Designing a nanobody against the toxin RelE

The target is the bacterial addiction module toxin RelE: MHRLLFTTQAKKDYEALHGKLKAQVDKGLERICKNPHVGKPLGGELKGSRSERVSSFRIIYRIYEKTVEVLVLVIEHRKSVYGGH

The starting nanobody, numbered sequentially along its chain, is: QVQLQESGGGTVQPGGSLKLSCSAAPEISFSLRSVGWFRQAPGQEREFVAGISGYGGSTYYADSVKGRFTISRDNAMNAVYLQMNSVKAEDTAVYYCAAGDLFTDPTKEDSMDYWGQGTQVTVSS

All structures and all gains or losses in binding are computational predictions, and none has been checked by experiment.

Q: What does changing the binder's aspartate 113 to serine in CDR3 do?

A: Predicted binding is reduced. Neither side chain makes a lasting contact with RelE, so the contacts do not explain the loss. The starting design remains the parent, the best design so far.

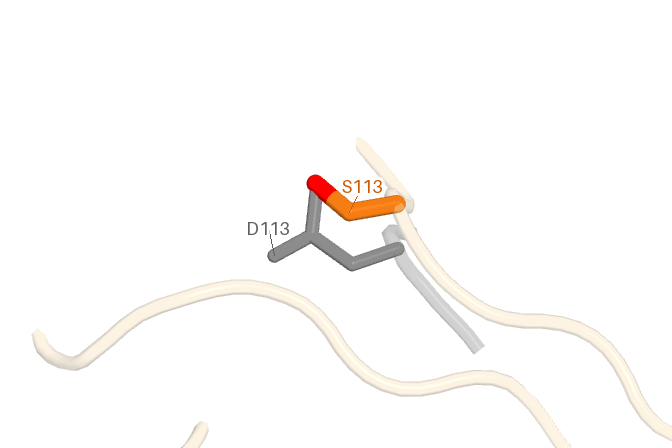
Aspartate 113 to serine, with the old side chain gray and the new orange; target residues, blue in other close-ups, are too distant to appear. In every panel, a dashed line is a polar contact in that particular model; only those that persist from model to model count as bonds in the text.

Q: How does a mutant fare with glutamate 27 to methionine and serine 29 to lysine in CDR1, plus tyrosine 55 to phenylalanine in CDR2?

A: It underperforms badly in silico and cannot be placed reliably on RelE. In the parent, Glu27 only grazes target Lys27, Ser29 hydrogen-bonds to target Glu30, and Tyr55 lies against target Leu5 and Phe6. This mutant cannot separate the edits' effects.

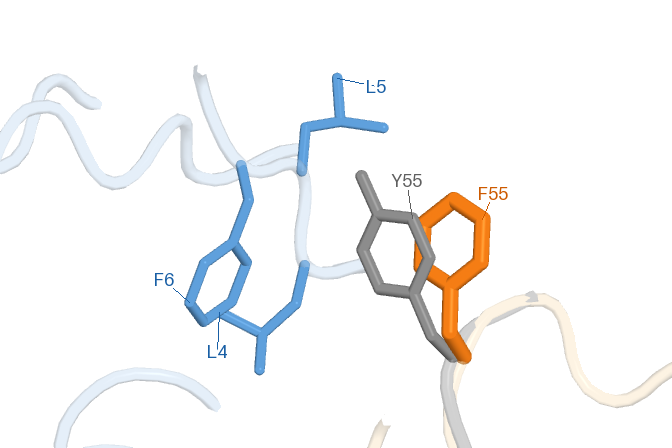
Tyrosine 55 to phenylalanine, overlaid on the parent's pose, near target Leu4, Leu5 and Phe6.

Q: What about serine 31 to glycine and arginine 33 to serine in CDR1, with aspartate 110 to glutamate in CDR3?

A: Together they are expected to reduce affinity greatly, and the binding mode becomes uncertain. The edits remove Ser31's hydrogen bond to target Glu30 and Arg33's salt bridge to target Asp26, while Asp110 has no stable target partner. Losing those polar links is a plausible cause.

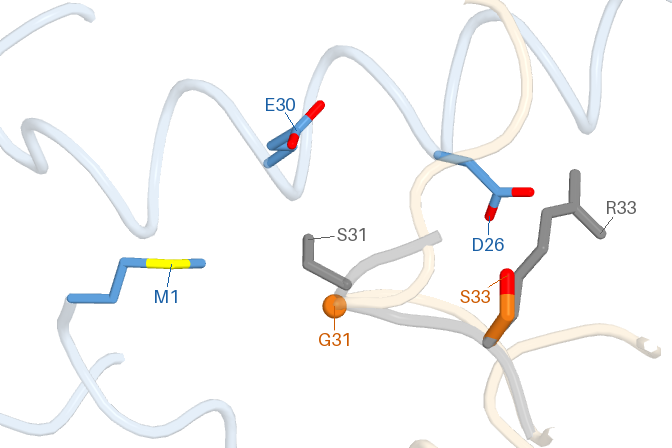
Serine 31 to glycine and arginine 33 to serine, overlaid on the parent's pose, near target Asp26 and Glu30.

Q: What does tyrosine 55 to phenylalanine do alone?

A: The mutant is far less likely to bind, by the model, and has no dependable placement. Tyr55 hydrogen-bonds to the backbone of target Phe6. Phenylalanine keeps the ring but lacks the hydroxyl, suggesting that this parent relies on that bond.

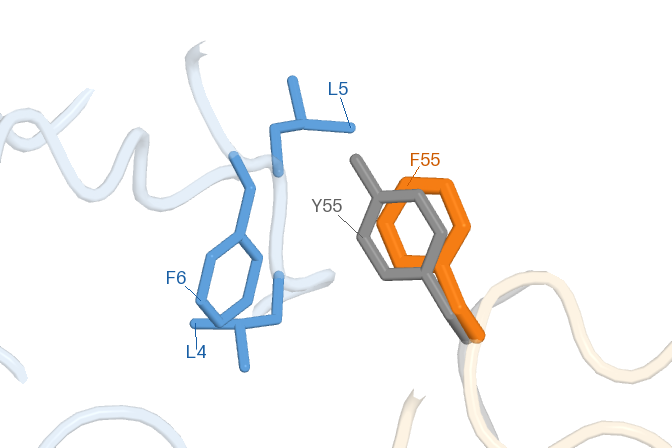
Tyrosine 55 to phenylalanine beside target Leu4, Leu5 and Phe6.

Q: What follows from leucine 32 to tyrosine in CDR1?

A: Predicted binding is sharply reduced, with no convincing complex. Leu32 rests against Leu29 and Glu30 on a target helix, where a bulkier ring with a polar tip probably does not fit.

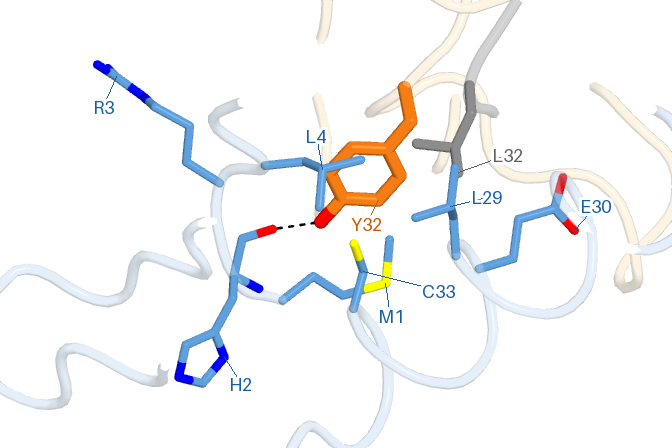
Leucine 32 to tyrosine among target Leu4, Leu29, Glu30 and Cys33.

Q: How does phenylalanine 103 to arginine in CDR3 fare?

A: It underperforms by a wide margin in silico, leaving its position on RelE unresolved. The parent's ring nestles against target Phe6, Lys11 and Tyr14. Flexible, charged arginine is probably a poor partner for those aromatic rings and may repel the lysine.

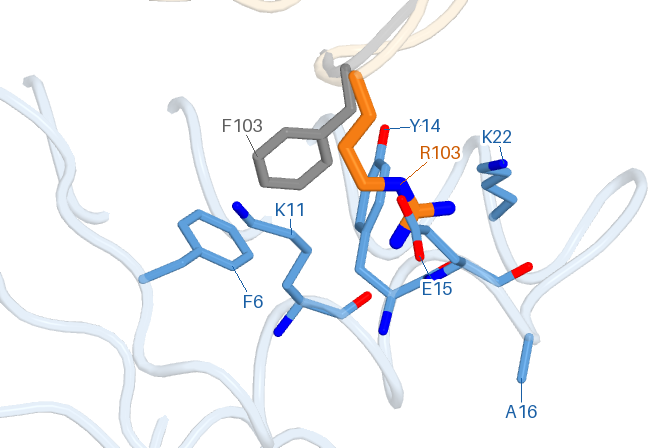
Phenylalanine 103 to arginine, overlaid on the parent's pose, near target Phe6, Lys11 and Tyr14.

Q: And leucine 102 to glutamine, next door in CDR3?

A: This edit is expected to reduce affinity greatly, and no reliable arrangement emerges. Leu102 touches target Phe6 and Tyr14, and its backbone hydrogen-bonds to that tyrosine. Glutamine has the same backbone, so the likely problem is a polar amide against a largely nonpolar surface.

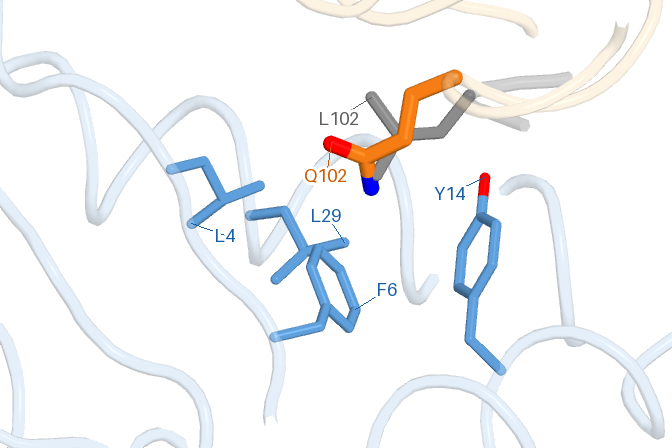
Leucine 102 to glutamine among target Leu4, Phe6, Tyr14 and Leu29.

Q: What happens when leucine 32 to arginine and tyrosine 55 to phenylalanine join aspartate 101 to glutamate in CDR3?

A: By the model, binding is much less likely, and its geometry is unclear. The parent's Asp101 touches target Tyr14 and forms a salt bridge with target Lys22. Glutamate lengthens that side chain, while Arg32 brings charge toward the target's nonpolar Leu29. Either might hurt, but the edit at 55 is already damaging alone.

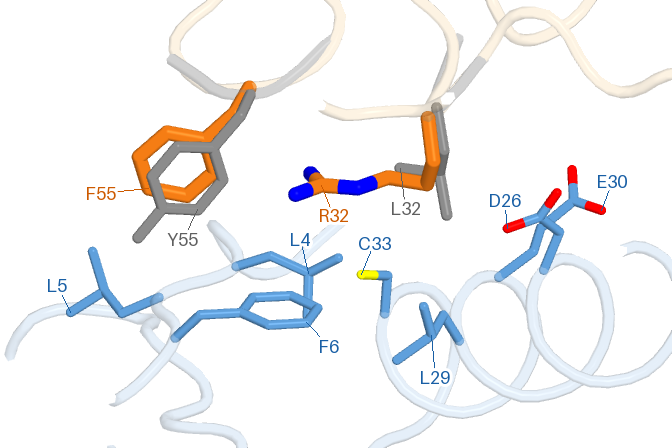
Tyrosine 55 to phenylalanine and leucine 32 to arginine, overlaid on the parent's pose, near target Phe6, Leu29 and Glu30.

Q: What does leucine 102 to phenylalanine do?

A: Predicted binding is improved, and this mutant becomes the parent. Phe102 keeps the backbone hydrogen bond and the contacts with target Phe6 and Tyr14, and also reaches target Leu4. The larger nonpolar ring seems to fill this patch better. Meanwhile, the binder's Tyr55 loses its target contacts, including its hydrogen bond.

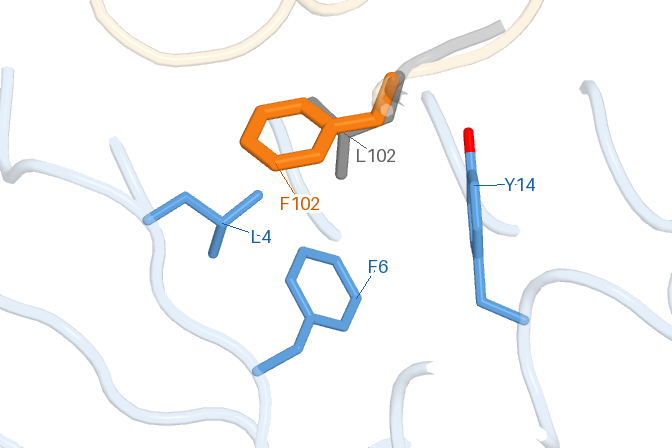
Leucine 102 to phenylalanine beside target Leu4, Phe6 and Tyr14.

Q: How do serine 31 to leucine, leucine 32 to isoleucine and tyrosine 55 to phenylalanine fare together?

A: The mutant outperforms the parent in silico, and all three edits carry forward. Leu31 gives up serine's hydrogen bond but still touches target Glu30 and reaches Lys34. Ile32 stays against target Leu29 and Glu30, trading Leu4 for Asp26. Phe55 meets target Met1 through Leu4 and Cys33, and the binder's Ser29 now touches target Asp26.

Losing the hydroxyl at 55 may cost little now that its bond is already gone, but no single edit can take the credit.

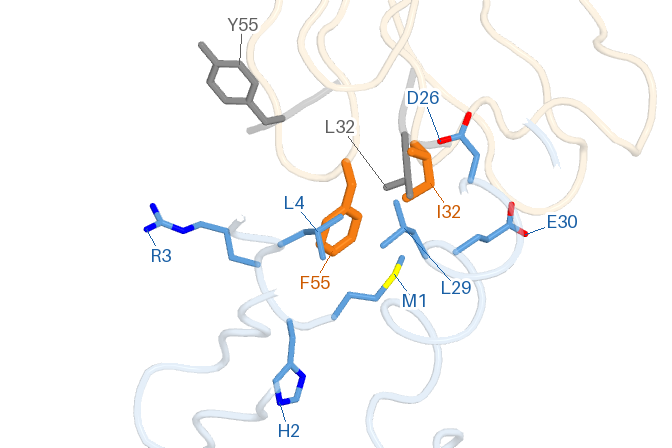
Leucine 32 to isoleucine and tyrosine 55 to phenylalanine near target Met1 through Leu4, Asp26, Leu29 and Glu30.

Q: What about leucine 31 to valine, aspartate 101 to tyrosine and phenylalanine 102 to leucine?

A: Predicted binding is greatly reduced, and the modelled complex is unreliable. Tyr101 cannot keep the salt bridge to target Lys22, although it removes a negative charge near target Glu15. The other edits shrink side chains touching target Lys34 and Leu4. Any of these could contribute.

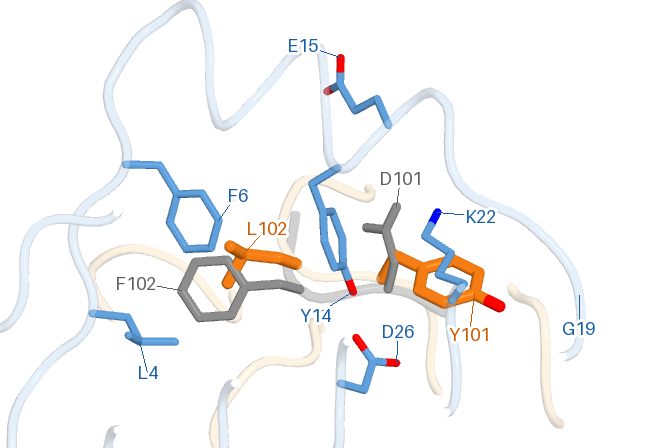
Aspartate 101 to tyrosine and phenylalanine 102 to leucine near target Leu4, Tyr14, Glu15 and Lys22.

Q: What follows from phenylalanine 103 to leucine?

A: A large loss of affinity is expected, with no clear binding mode. In this parent, Phe103 touches target Phe6, Lys11, Tyr14 and Glu15. Leucine is also hydrophobic, so the ring's size and flat shape appear to matter.

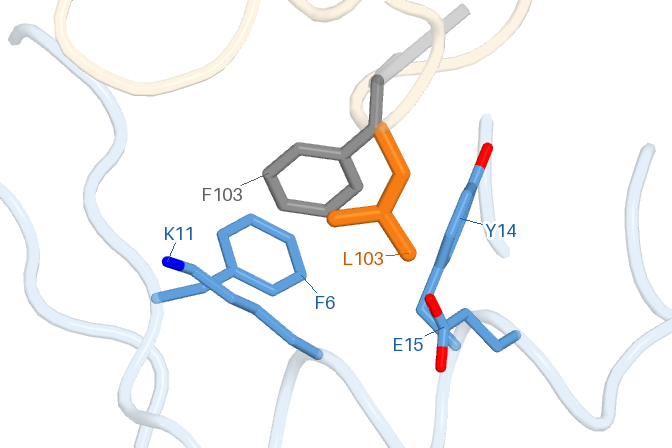
Phenylalanine 103 to leucine beside target Phe6, Lys11, Tyr14 and Glu15.

Q: How does isoleucine 32 to leucine, restoring the starting residue, fare?

A: It underperforms heavily in silico. Leu32 keeps target Leu29 and gains Leu4, but leaves Asp26 and Glu30. The binder's Ser29, Leu31 and Phe55 also lose touch with target Asp26, Lys34 and Cys33, respectively. This isolates Ile32 as important in this parent, perhaps because branching near the backbone seats CDR1 along the helix.

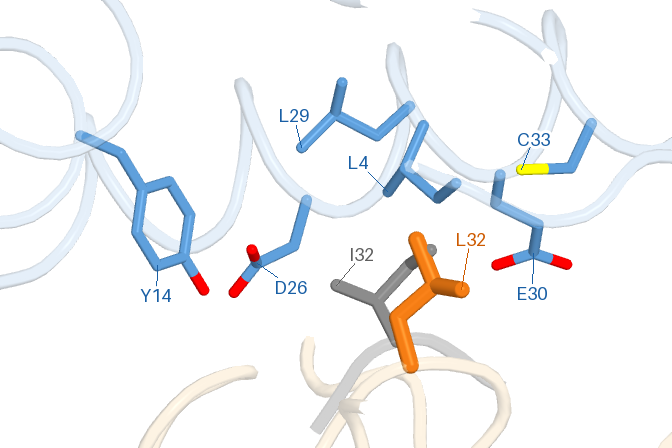
Isoleucine 32 to leucine among target Leu4, Asp26, Leu29 and Glu30.

Q: What does phenylalanine 55 to glycine do?

A: The mutant is more likely to bind, by the model, and becomes the parent. The ring's contacts with target Met1 through Leu4 and Cys33 disappear, and glycine forms no lasting replacements. The contacts do not explain the gain, but the ring appears dispensable here.

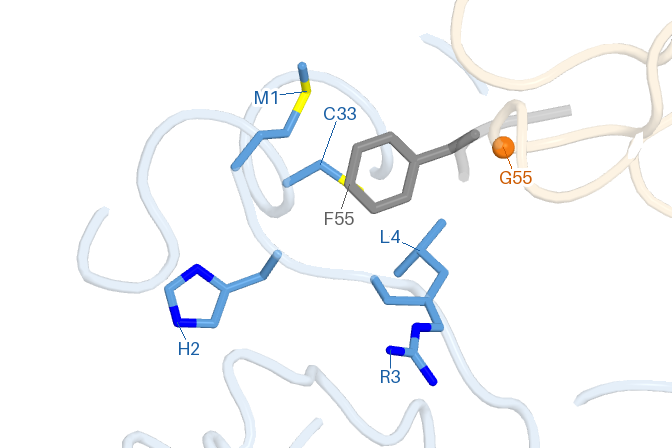
Phenylalanine 55 to glycine near target Met1 through Leu4 and Cys33.

Q: What happens with proline 26 to isoleucine in CDR1, aspartate 101 to threonine and phenylalanine 103 to leucine?

A: Predicted binding is steeply reduced, and the mutant's placement is doubtful. The parent's Pro26 hydrogen-bonds through its backbone to target Lys27, a link that a reshaped loop could disturb. Thr101 lacks the charge to pair with target Lys22, and Leu103 removes the ring beside target Phe6 and Tyr14. Their separate shares are unknown.

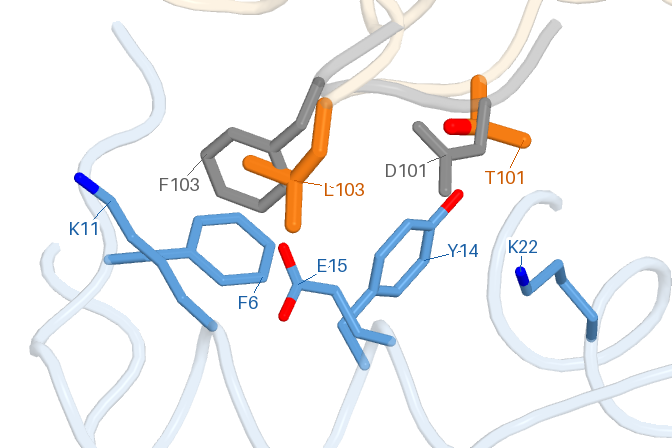
Phenylalanine 103 to leucine and aspartate 101 to threonine near target Phe6, Tyr14 and Lys22.

Q: And phenylalanine 103 to isoleucine?

A: This edit is expected to reduce affinity greatly. Ile103 still touches target Phe6, Lys11, Tyr14 and Glu15, but the binder's Pro26 and Ser29 lose their hydrogen bonds to target Lys27 and Glu30. Leu31 gains contact with target Cys33, and Gly55 forms a backbone hydrogen bond with target Leu4. The smaller side chain may fit less snugly and shift the whole binder.

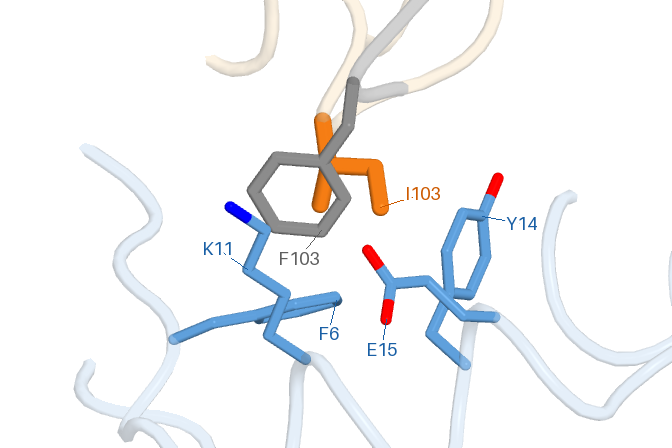
Phenylalanine 103 to isoleucine beside target Phe6, Lys11, Tyr14 and Glu15.

The best design carries serine 31 to leucine, leucine 32 to isoleucine, tyrosine 55 to glycine and leucine 102 to phenylalanine. It far outperforms the start in silico, with a confidently modelled interface.

Its sequence is: QVQLQESGGGTVQPGGSLKLSCSAAPEISFLIRSVGWFRQAPGQEREFVAGISGGGGSTYYADSVKGRFTISRDNAMNAVYLQMNSVKAEDTAVYYCAAGDFFTDPTKEDSMDYWGQGTQVTVSS

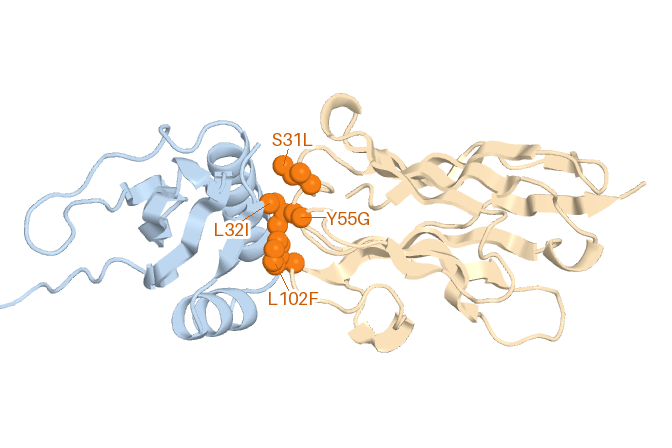
The whole final complex, with RelE pale blue, the nanobody pale orange and side chains that differ from the start as orange spheres.

Against RelE, the predictions favor an interface carried by CDR3 and CDR1. In CDR3, they favor phenylalanines at 102 and 103 against target Phe6 and Tyr14. In CDR1, they favor branched, nonpolar Ile32 against target Asp26, Leu29 and Glu30, accompanied by Leu31, whose own contribution is untested. The binder's Pro26, Ser29, Arg33 and Asp101 supply polar links to target Lys27, Glu30, Asp26 and Lys22, respectively, and seem worth keeping, though none is edited alone.

Position 55 depends on context: the predictions favor tyrosine over phenylalanine while its hydrogen bond exists, and glycine over phenylalanine once Leu31, Ile32 and Phe102 are present. They argue against a bulky ring at 32, a polar side chain at 102, and replacing the ring at 103 with a charged or aliphatic group.